Researcher: A tryptophan in one of the target's loops stands out at this site, surrounded by side chains from a nanobody. The target is a YdhG-like domain-containing protein from Bacilli.

Target sequence: MDVLETYLTSIEDPVKQEKLRALFAAITKKFPDLVPVIKWNQPMFTAHETFIIGFSVSKPHFSVSPETKCLEQFADAIEKAGYSHTDNIFRIKWTEPIDQALIEDMIAFNLKDKAEMTRFWR

Starting nanobody: EVQLVESGGGVVQPGRSLRLSCAASGFTFSKYWMHWVRQAPGKGLEWIGNIEDDGDTNYNPSLKSLVTISRDDSTNTLYLQMNSLRAEDTAIYYCARFDFRDFTLDYWGKGTLVTVSS

Computed backbone of the complex, before any changes:
């Protein structure tokens, strides 16, 4: 959480900051072996030096990148949650509830799918 | 091939404004997130900000009041507007393309030098 806390305190809107703080805390609690990394002002969680899931903040939303394979696996769940998406990311508006269980399921999927991986990216 | 060419750098006096351009080619510019990064002499890389494919921007908090990023998808051009320039803004300024598959910056321009000097 320490590297994530530095990132979180840089978010000026306290509502956005607290929403992400709660999400990152839940991820860290459920997946304590994930290693958080901040690169290009974009937080990500890694495992055994491979990318698991990344985030990017903007004014109307934040974007979630779980890699394309995971997006395809969870496409129906993303649509059911009401989130817009591209081939590479999905977006959660700050006015929308965060489907924490969906994000946790994506992390679990990537941890299993990439368990034997020796590269950072799939 | 992907190419990014920055321009608009030069010597400017403190307190002045400057707009940098980044001409993009070799990819569908409108579908990509683009970033600006700078490197002051003898220092590491400092992230300035980005702009998403839909035009939404995110900035380094320490620079937020001084910079504006914009894009023109009809001319494949990324812009960086800098205001109230200070000597510490002297740096090489780079534009870079965000790679969604690697969640990192994959192609960088060669940079344009900005020198803020009295």
């Amino acid at each position: 959480m320490d590297v994530l806390e530095t990132y979180l305190t840089s978010i000026e809107d306290p509502v956005k900051q607290e929403k992400l703080r709660a999400l990152f805390a839940a991820i860290t609690k459920k997946f304590p072996d994930l290693v958080p990394v901040i690169k290009w002002n974009q937080p990500m969680f890694t495992a055994h030096e491979t990318f698991i899931i990344g985030f990017s903040v903007s004014k109307p939303h934040f974007s979630v990148s779980p890699e394309t394979k995971c997006l395809e696996q969870f496409a129906d769940a993303i649509e059911k949650a009401g989130y817009s998406h591209t081939d590479n990311i999905f977006r959660i508006k700050w006015t929308e509830p965060i489907d924490q269980a969906l994000i946790e399921d994506m992390i679990a999927f990537n941890l299993k799918d990439k368990a034997e991986m020796t590269r950072f990216w799939r | 091939e992907v190419q990014l060419v920055e321009s608009g750098g030069g010597v400017v006096q403190p307190g002045r404004s400057l707009r940098l351009s980044c001409a993009a080619s070799g990819f569908t510019f409108s579908k990509y997130w683009m970033h600006w990064v700078r490197q002051a002499p003898g220092k590491g890389l400092e992230w300035i900000g980005n702009i998403e494919d839909d035009g939404d921007t995110n900035y380094n908090p320490s620079l937020k009041s001084l910079v504006t990023i914009s894009r023109d998808d009809s001319t494949n051009t990324l812009y960086l507007q800098m205001n109230s320039l200070r000597a510490e803004d002297t740096a090489i300024y780079y534009c870079a393309r965000f790679d969604f598959r690697d969640f990192t910056l994959d192609y960088w321009g060669k940079g344009t030098l900005v020198t803020v000097s009295s």

How do the two meet?

Modeller: The structures are computational estimates, as is every gain, loss or lack of change in binding; none is measured. Numbering is sequential along each chain, without an antibody scheme. That tryptophan, target Trp40, lies against binder framework residues Val37, Leu45, Trp47 and Trp108, plus Leu105 of CDR3. Binder Trp33 and Phe103 rest on the target's strands, while Glu52 and Asp53 of CDR2 form salt bridges with target Arg91.

Researcher: What does R101L/L105I in CDR3 do?

Modeller: It is predicted to diminish binding greatly, so the starting design remains the parent sequence. Binder Arg101 only grazes target Glu67 and Trp121, whereas Leu105 sits against target Trp40. The mutant cannot be placed reliably. Isoleucine branches closer to the backbone and may fit the tryptophan poorly, but either mutation could be responsible.

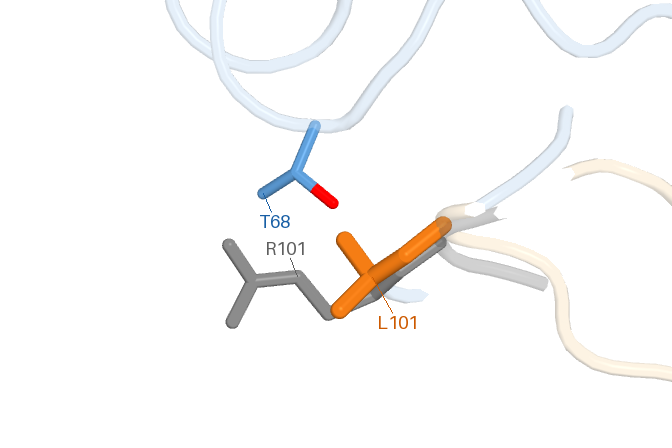
R101L is shown with the old side chain in gray, the new one in orange and target Thr68 in blue. The close-ups each come from a single predicted structure, whose polar contacts are dashed; the text follows the consensus of the predictions, so the two can differ.

Researcher: And D56G/F103V, in CDR2 and CDR3?

Modeller: Predicted binding is far weaker. In the parent sequence, Asp56 touches target Pro60, and Phe103 spreads across target Gln42, Met44, Phe51, Gly54, Phe55, Ser65 and Trp121. No dependable complex emerges afterwards. Valine is probably too small for that patch, though glycine could also loosen CDR2.

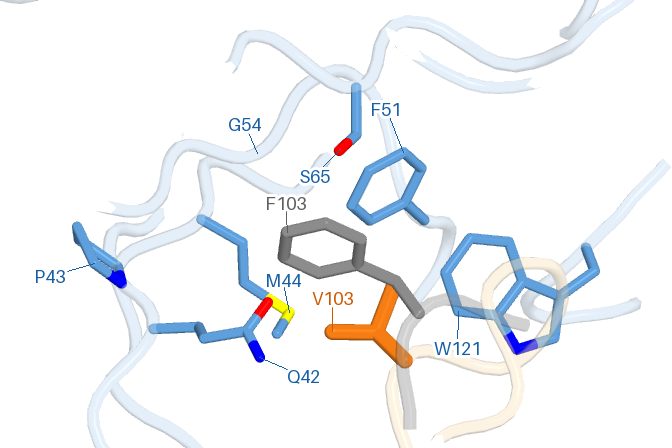
F103V appears among target residues including Gln42, Met44 and Phe51.

Researcher: How does W33Y in CDR1 fare?

Modeller: It is predicted to diminish binding sharply. Binder Trp33 covers target Ser56, Ser63 and Ile89, and with tyrosine the binding arrangement becomes uncertain. Aromatic character alone seems insufficient; the broader indole ring may be needed to span these strand residues.

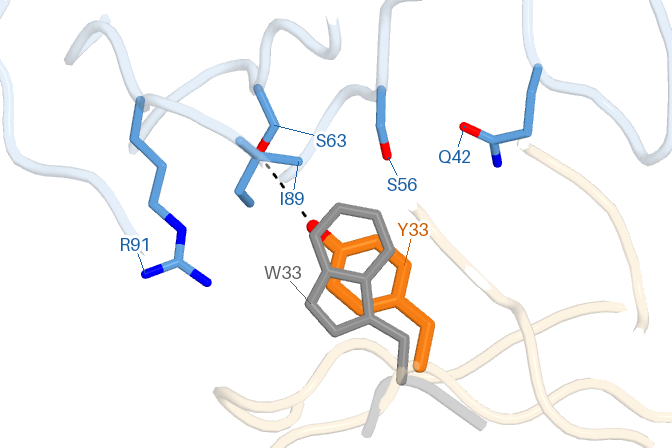
W33Y is drawn with target Gln42, Ser56, Ser63, Ile89 and Arg91.

Researcher: What about W33I/D54F?

Modeller: This design has much weaker predicted binding. It removes the indole from the same surface and puts a hydrophobic ring in place of CDR2's Asp54, which only brushes target His61 and Arg91. The new contacts are unresolved. Losing Trp33 is a plausible cause, given W33Y, but the two effects are not separated.

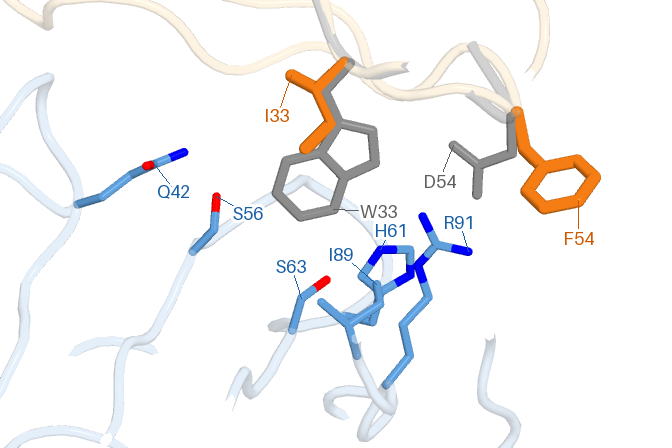
W33I/D54F is laid onto the parent's pose, with target residues including Ser56, His61, Ile89 and Arg91.

Researcher: What happens with T104D in CDR3?

Modeller: It is predicted to boost binding greatly, and this design becomes the parent sequence. Binder Thr104 hardly reaches target Trp40 and Trp121. Asp104 lies against target Lys39, forms a salt bridge with it and hydrogen-bonds to target Trp40. The gain probably comes from giving that lysine an oppositely charged partner. Elsewhere, binder Asp54 acquires a salt bridge to target Arg91.

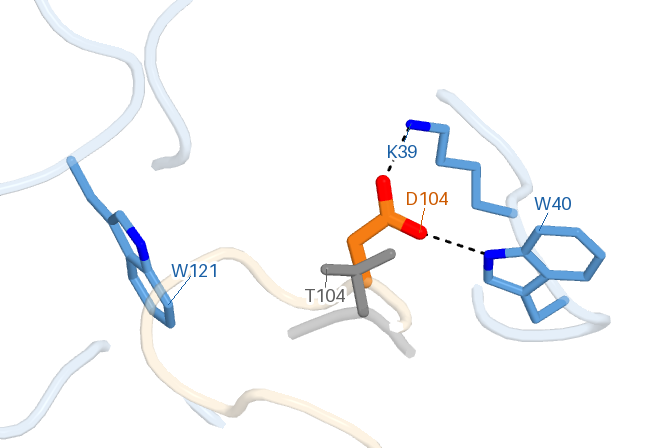
T104D is shown with target Lys39, Trp40 and Trp121.

Researcher: From that parent sequence, what does F98S/D104V do?

Modeller: Predicted binding becomes far weaker. Valine cannot keep Asp104's polar bonds to target Lys39 and Trp40, and serine replaces a CDR3 ring that rests on target Gln42. With no trustworthy placement for this design, the loss cannot be divided between them.

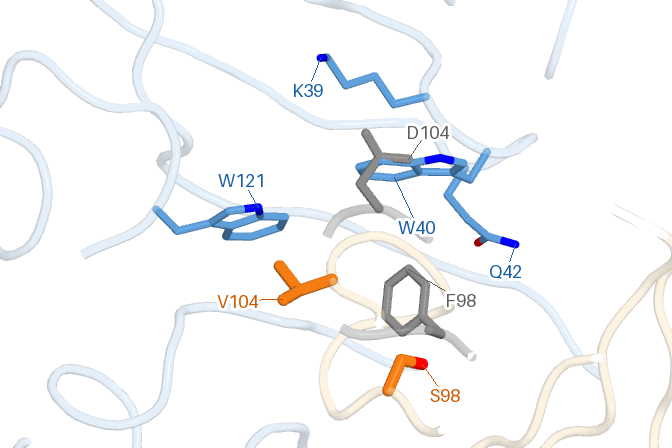
F98S/D104V appears with target Lys39, Trp40, Gln42 and Trp121.

Researcher: And F100I, also in CDR3?

Modeller: That mutation is predicted to diminish binding substantially. Binder Phe100 leans on target Asn88 and Ile89, both in a loop. Where isoleucine would sit is unclear, but since it is also hydrophobic, the ring's reach or flat face may be what matters.

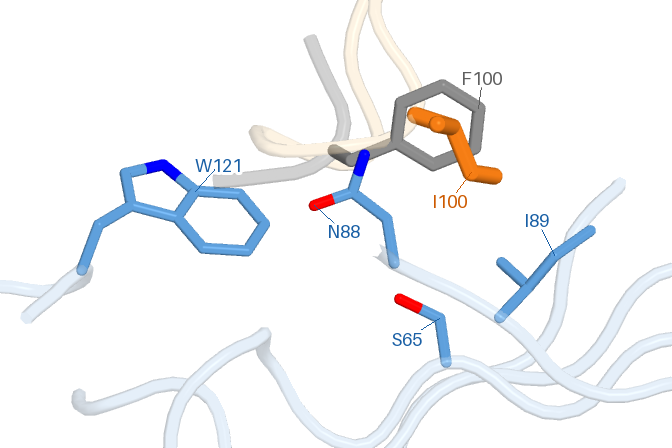
F100I is drawn with target Ser65, Asn88, Ile89 and Trp121.

Researcher: How about the combination D54Y/F100I?

Modeller: Its predicted binding is much weaker than that of the parent sequence. Besides losing the Phe100 ring, the binder gives up the charge pairing Asp54 with target Arg91, and no clear arrangement results. F100I is already costly alone, so this says little about tyrosine.

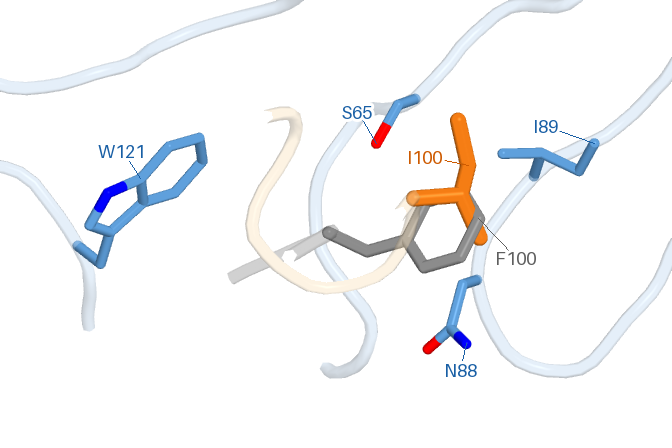
The F100I mutation of this pair is shown with target Ser65, Asn88, Ile89 and Trp121.

Researcher: What does D102S in CDR3 do?

Modeller: Predicted binding is essentially unchanged, and the parent sequence keeps Asp102. That aspartate touches and hydrogen-bonds to target Trp121, while serine merely skims target Phe120 and Trp121. The bond apparently adds little, perhaps because water can satisfy the same groups.

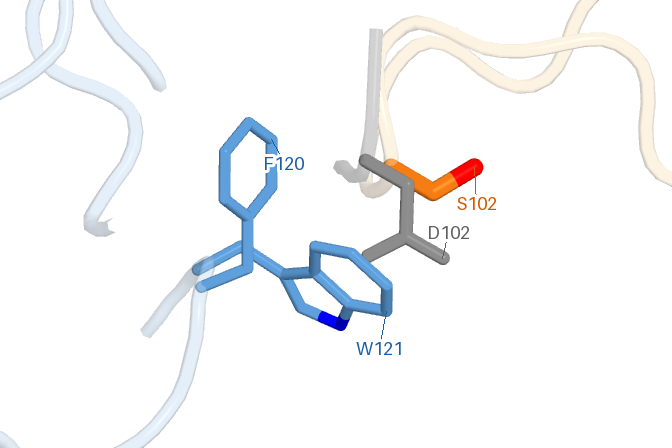
D102S appears with target Phe120 and Trp121.

Researcher: What about D53E/F103L?

Modeller: The pair is predicted to diminish binding severely. Binder Glu53 keeps the aspartate's salt bridge to target Arg91. Leu103 still reaches target Met44 and Phe51, but loses the ring's contacts with target Gln42, Gly54, Phe55 and Ser65. That smaller footprint is the likelier explanation, although neither mutation is isolated.

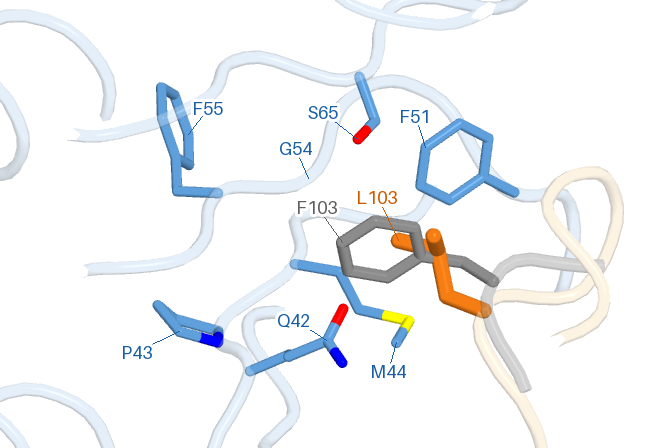
F103L is drawn among target residues including Gln42, Met44, Phe51 and Ser65.

Researcher: And H35L/F98E, in CDR1 and CDR3?

Modeller: Here predicted binding is far weaker. Binder His35 has only glancing contact with target Trp40 and Gln42, and binder Phe98 lies against that glutamine. The mutant has no reliable modelled position. Burying an unpaired glutamate could be costly, as could losing the histidine's polar ring.

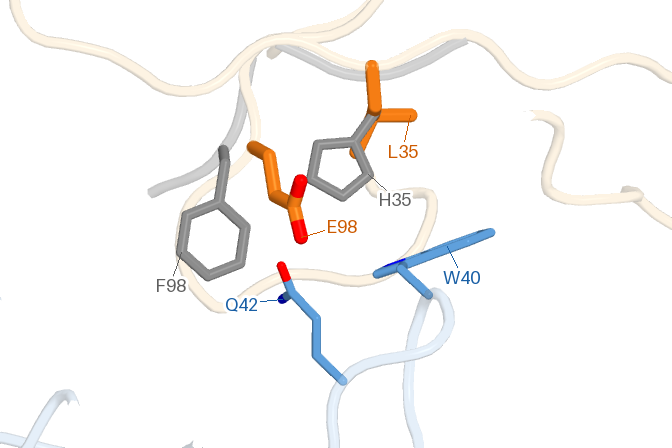
H35L/F98E is laid onto the parent's pose, with target Trp40 and Gln42.

Researcher: How does W33K/F100M compare?

Modeller: It is predicted to diminish binding greatly. Binder Lys33 hydrogen-bonds to target Ser56 but no longer covers target Ser63 and Ile89. Met100 trades target Asn88 for Ser56, keeps Ile89 and makes a backbone hydrogen bond to target Ser65. New contacts form at target Ser58, Lys59 and Asn88, yet binder Glu52 and Asp54 lose their salt bridges to target Arg91, and Glu52 its bond to target His61. The additions apparently cannot offset the losses.

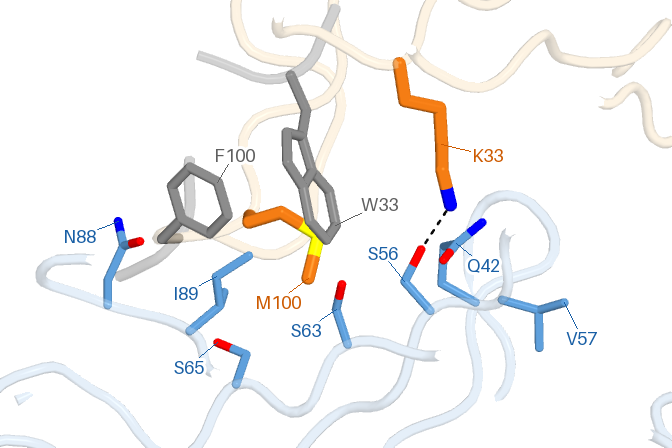
W33K/F100M is shown with target residues including Ser56, Ser65, Asn88 and Ile89.

Researcher: What about Y32H/F98L, in CDR1 and CDR3?

Modeller: Predicted binding is stronger, and both mutations enter the parent sequence. Neither tyrosine nor histidine at binder position 32 contacts the target consistently, and Leu98 touches target Gln42 less than phenylalanine does. Binder Phe103, however, gains a backbone hydrogen bond to that glutamine. The smaller leucine may let CDR3 settle, but the contacts do not establish which mutation helps.

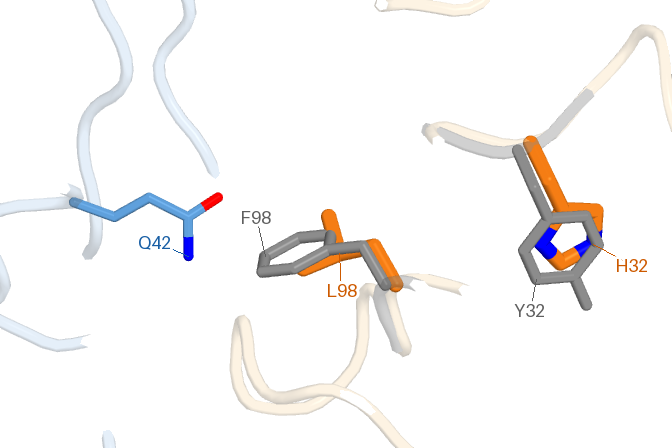
Y32H/F98L appears with target Gln42.

Researcher: On that background, what does E52A/L105V do?

Modeller: It makes predicted binding much weaker. In the parent sequence, Glu52 hydrogen-bonds to target His61 and Ser63 and pairs with target Arg91, while Leu105 flanks target Trp40. The design's placement is uncertain, but alanine lacks those polar groups and valine has less reach, so both could contribute.

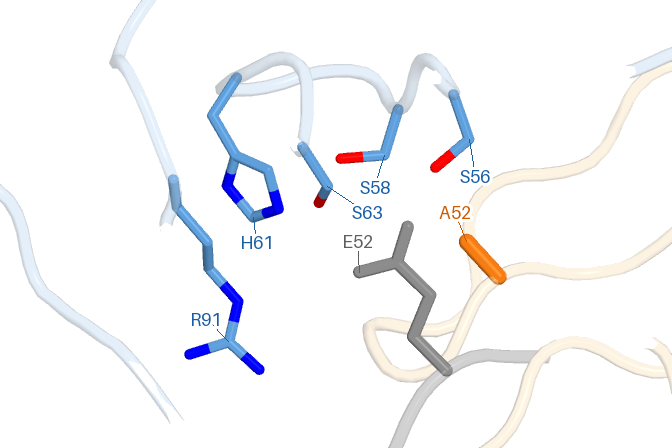
E52A is drawn with target Ser56, Ser58, His61, Ser63 and Arg91.

Researcher: And E52Q/F100S?

Modeller: This pair is predicted to diminish binding sharply. Binder Gln52 bonds to the backbone of target Val57 instead of the glutamate's partners. Ser100 replaces ring contact with target Asn88 and Ile89 by a backbone hydrogen bond to Asn88. Bonds appear to target Lys59 and Trp121, but binder Asp54 and Asp104 lose their salt bridges, and Phe103 leaves target Phe51. The disturbance seems to spread across the interface.

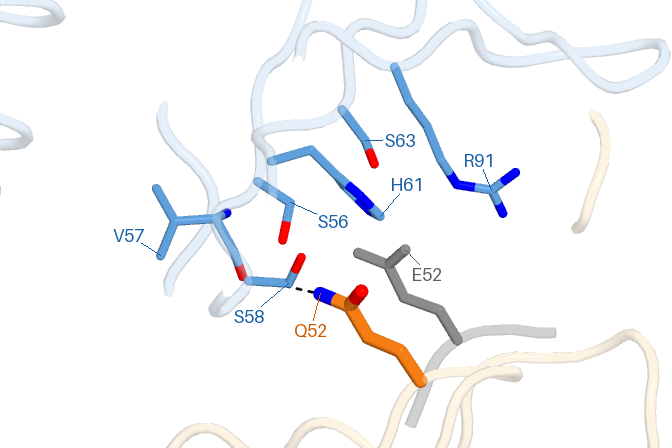
E52Q is shown with target residues including Val57, His61, Ser63 and Arg91.

Researcher: What does E52A do alone?

Modeller: Predicted binding is far weaker. Binder Ala52 just grazes target Ser58, with none of the glutamate's bonds. The nanobody shifts: its Trp33 leaves target Ser63 and Ile89, and its Asp53 loses target Arg91. This suggests that Glu52 holds neighbouring contacts in register as well as making its own.

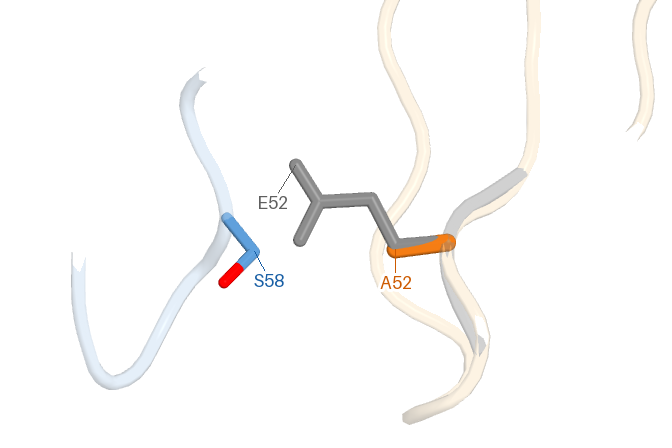
E52A appears with target Ser58, the old binder laid onto the new pose.

Researcher: How about E52Y/F103H?

Modeller: Together they are predicted to diminish binding greatly. Binder Tyr52 abandons the glutamate's partners to lie along target Ser56, Val57 and Ser58, bonding to Ser56 and the Val57 backbone. His103 contacts target Trp121 instead of the patch around target Met44 and Phe51, for which it may be too polar. Binder Asp54 also loses its salt bridge, and Asp56 swaps target Pro60 for a bond to the backbone of target Lys59. Either mutation could drive the loss.

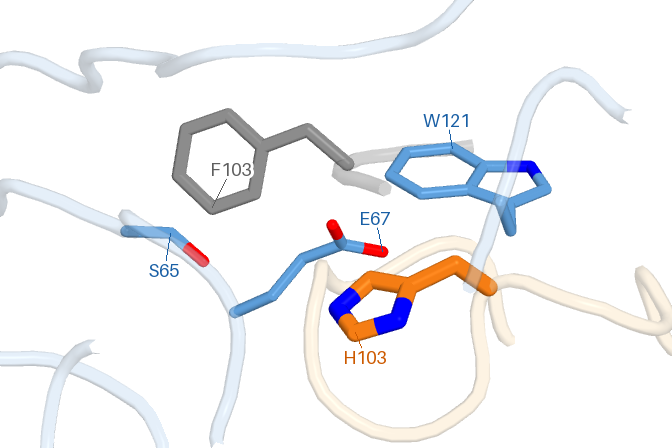
F103H is drawn with target Ser65, Glu67 and Trp121, the old binder laid onto the new pose.

Researcher: What happens with D54Q in CDR2?

Modeller: It is predicted to boost binding and joins the parent sequence. Binder Gln54 stays against target Arg91, with a hydrogen bond replacing the aspartate's salt bridge, and binder Glu52 gains close contact with target His61. Since binder Glu52 and Asp53 already pair with that arginine, a neutral amide may ease repulsion within the acidic loop.

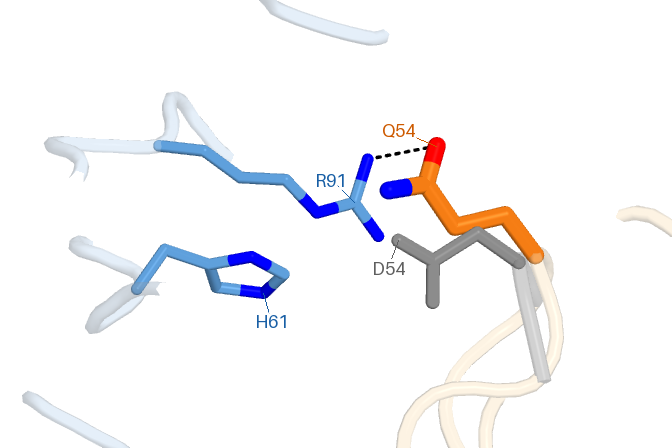
D54Q is shown with target His61 and Arg91.

Researcher: Which design comes out best overall?

Modeller: The one carrying Y32H/D54Q/F98L/T104D, with far stronger predicted binding than the start and a confidently modelled interface.

Its sequence is: EVQLVESGGGVVQPGRSLRLSCAASGFTFSKHWMHWVRQAPGKGLEWIGNIEDQGDTNYNPSLKSLVTISRDDSTNTLYLQMNSLRAEDTAIYYCARLDFRDFDLDYWGKGTLVTVSS

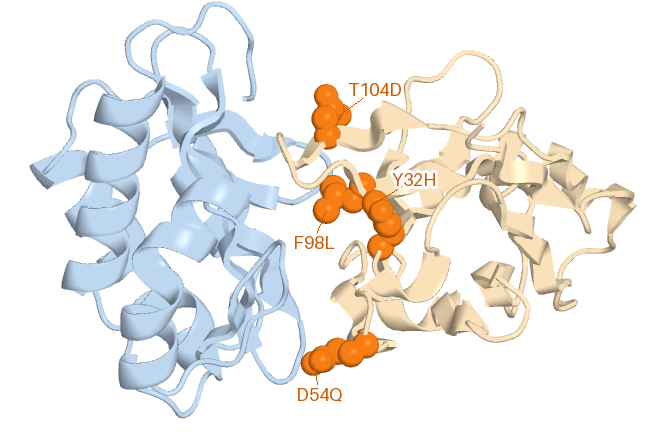
The whole final complex shows the target in pale blue, the binder in pale orange and side chains that differ from the start as orange spheres.

Researcher: So what does this target want from a binder?

Modeller: The predictions favor broad aromatic side chains on the binder: Trp33 over target Ser56, Ser63 and Ile89, Phe100 against target Asn88 and Ile89, and Phe103 on the patch around target Met44 and Phe51. Binder Val37, Trp47, Leu105 and Trp108 enclose target Trp40. Smaller or more polar replacements for Trp33, Phe100, Phe103 and Leu105 look best avoided, though the evidence for the last two comes only from paired mutations.

They also favor well-placed acids: binder Glu52 between target His61, Ser63 and Arg91, and binder Asp104 beside target Lys39. Avoid removing either. Binder Asp53 also pairs with the arginine, but neighbouring position 54 does better with neutral glutamine, and position 102 tolerates serine. At binder position 98, leucine is favored together with His32, whereas the designs containing serine or glutamate there have much weaker predicted binding.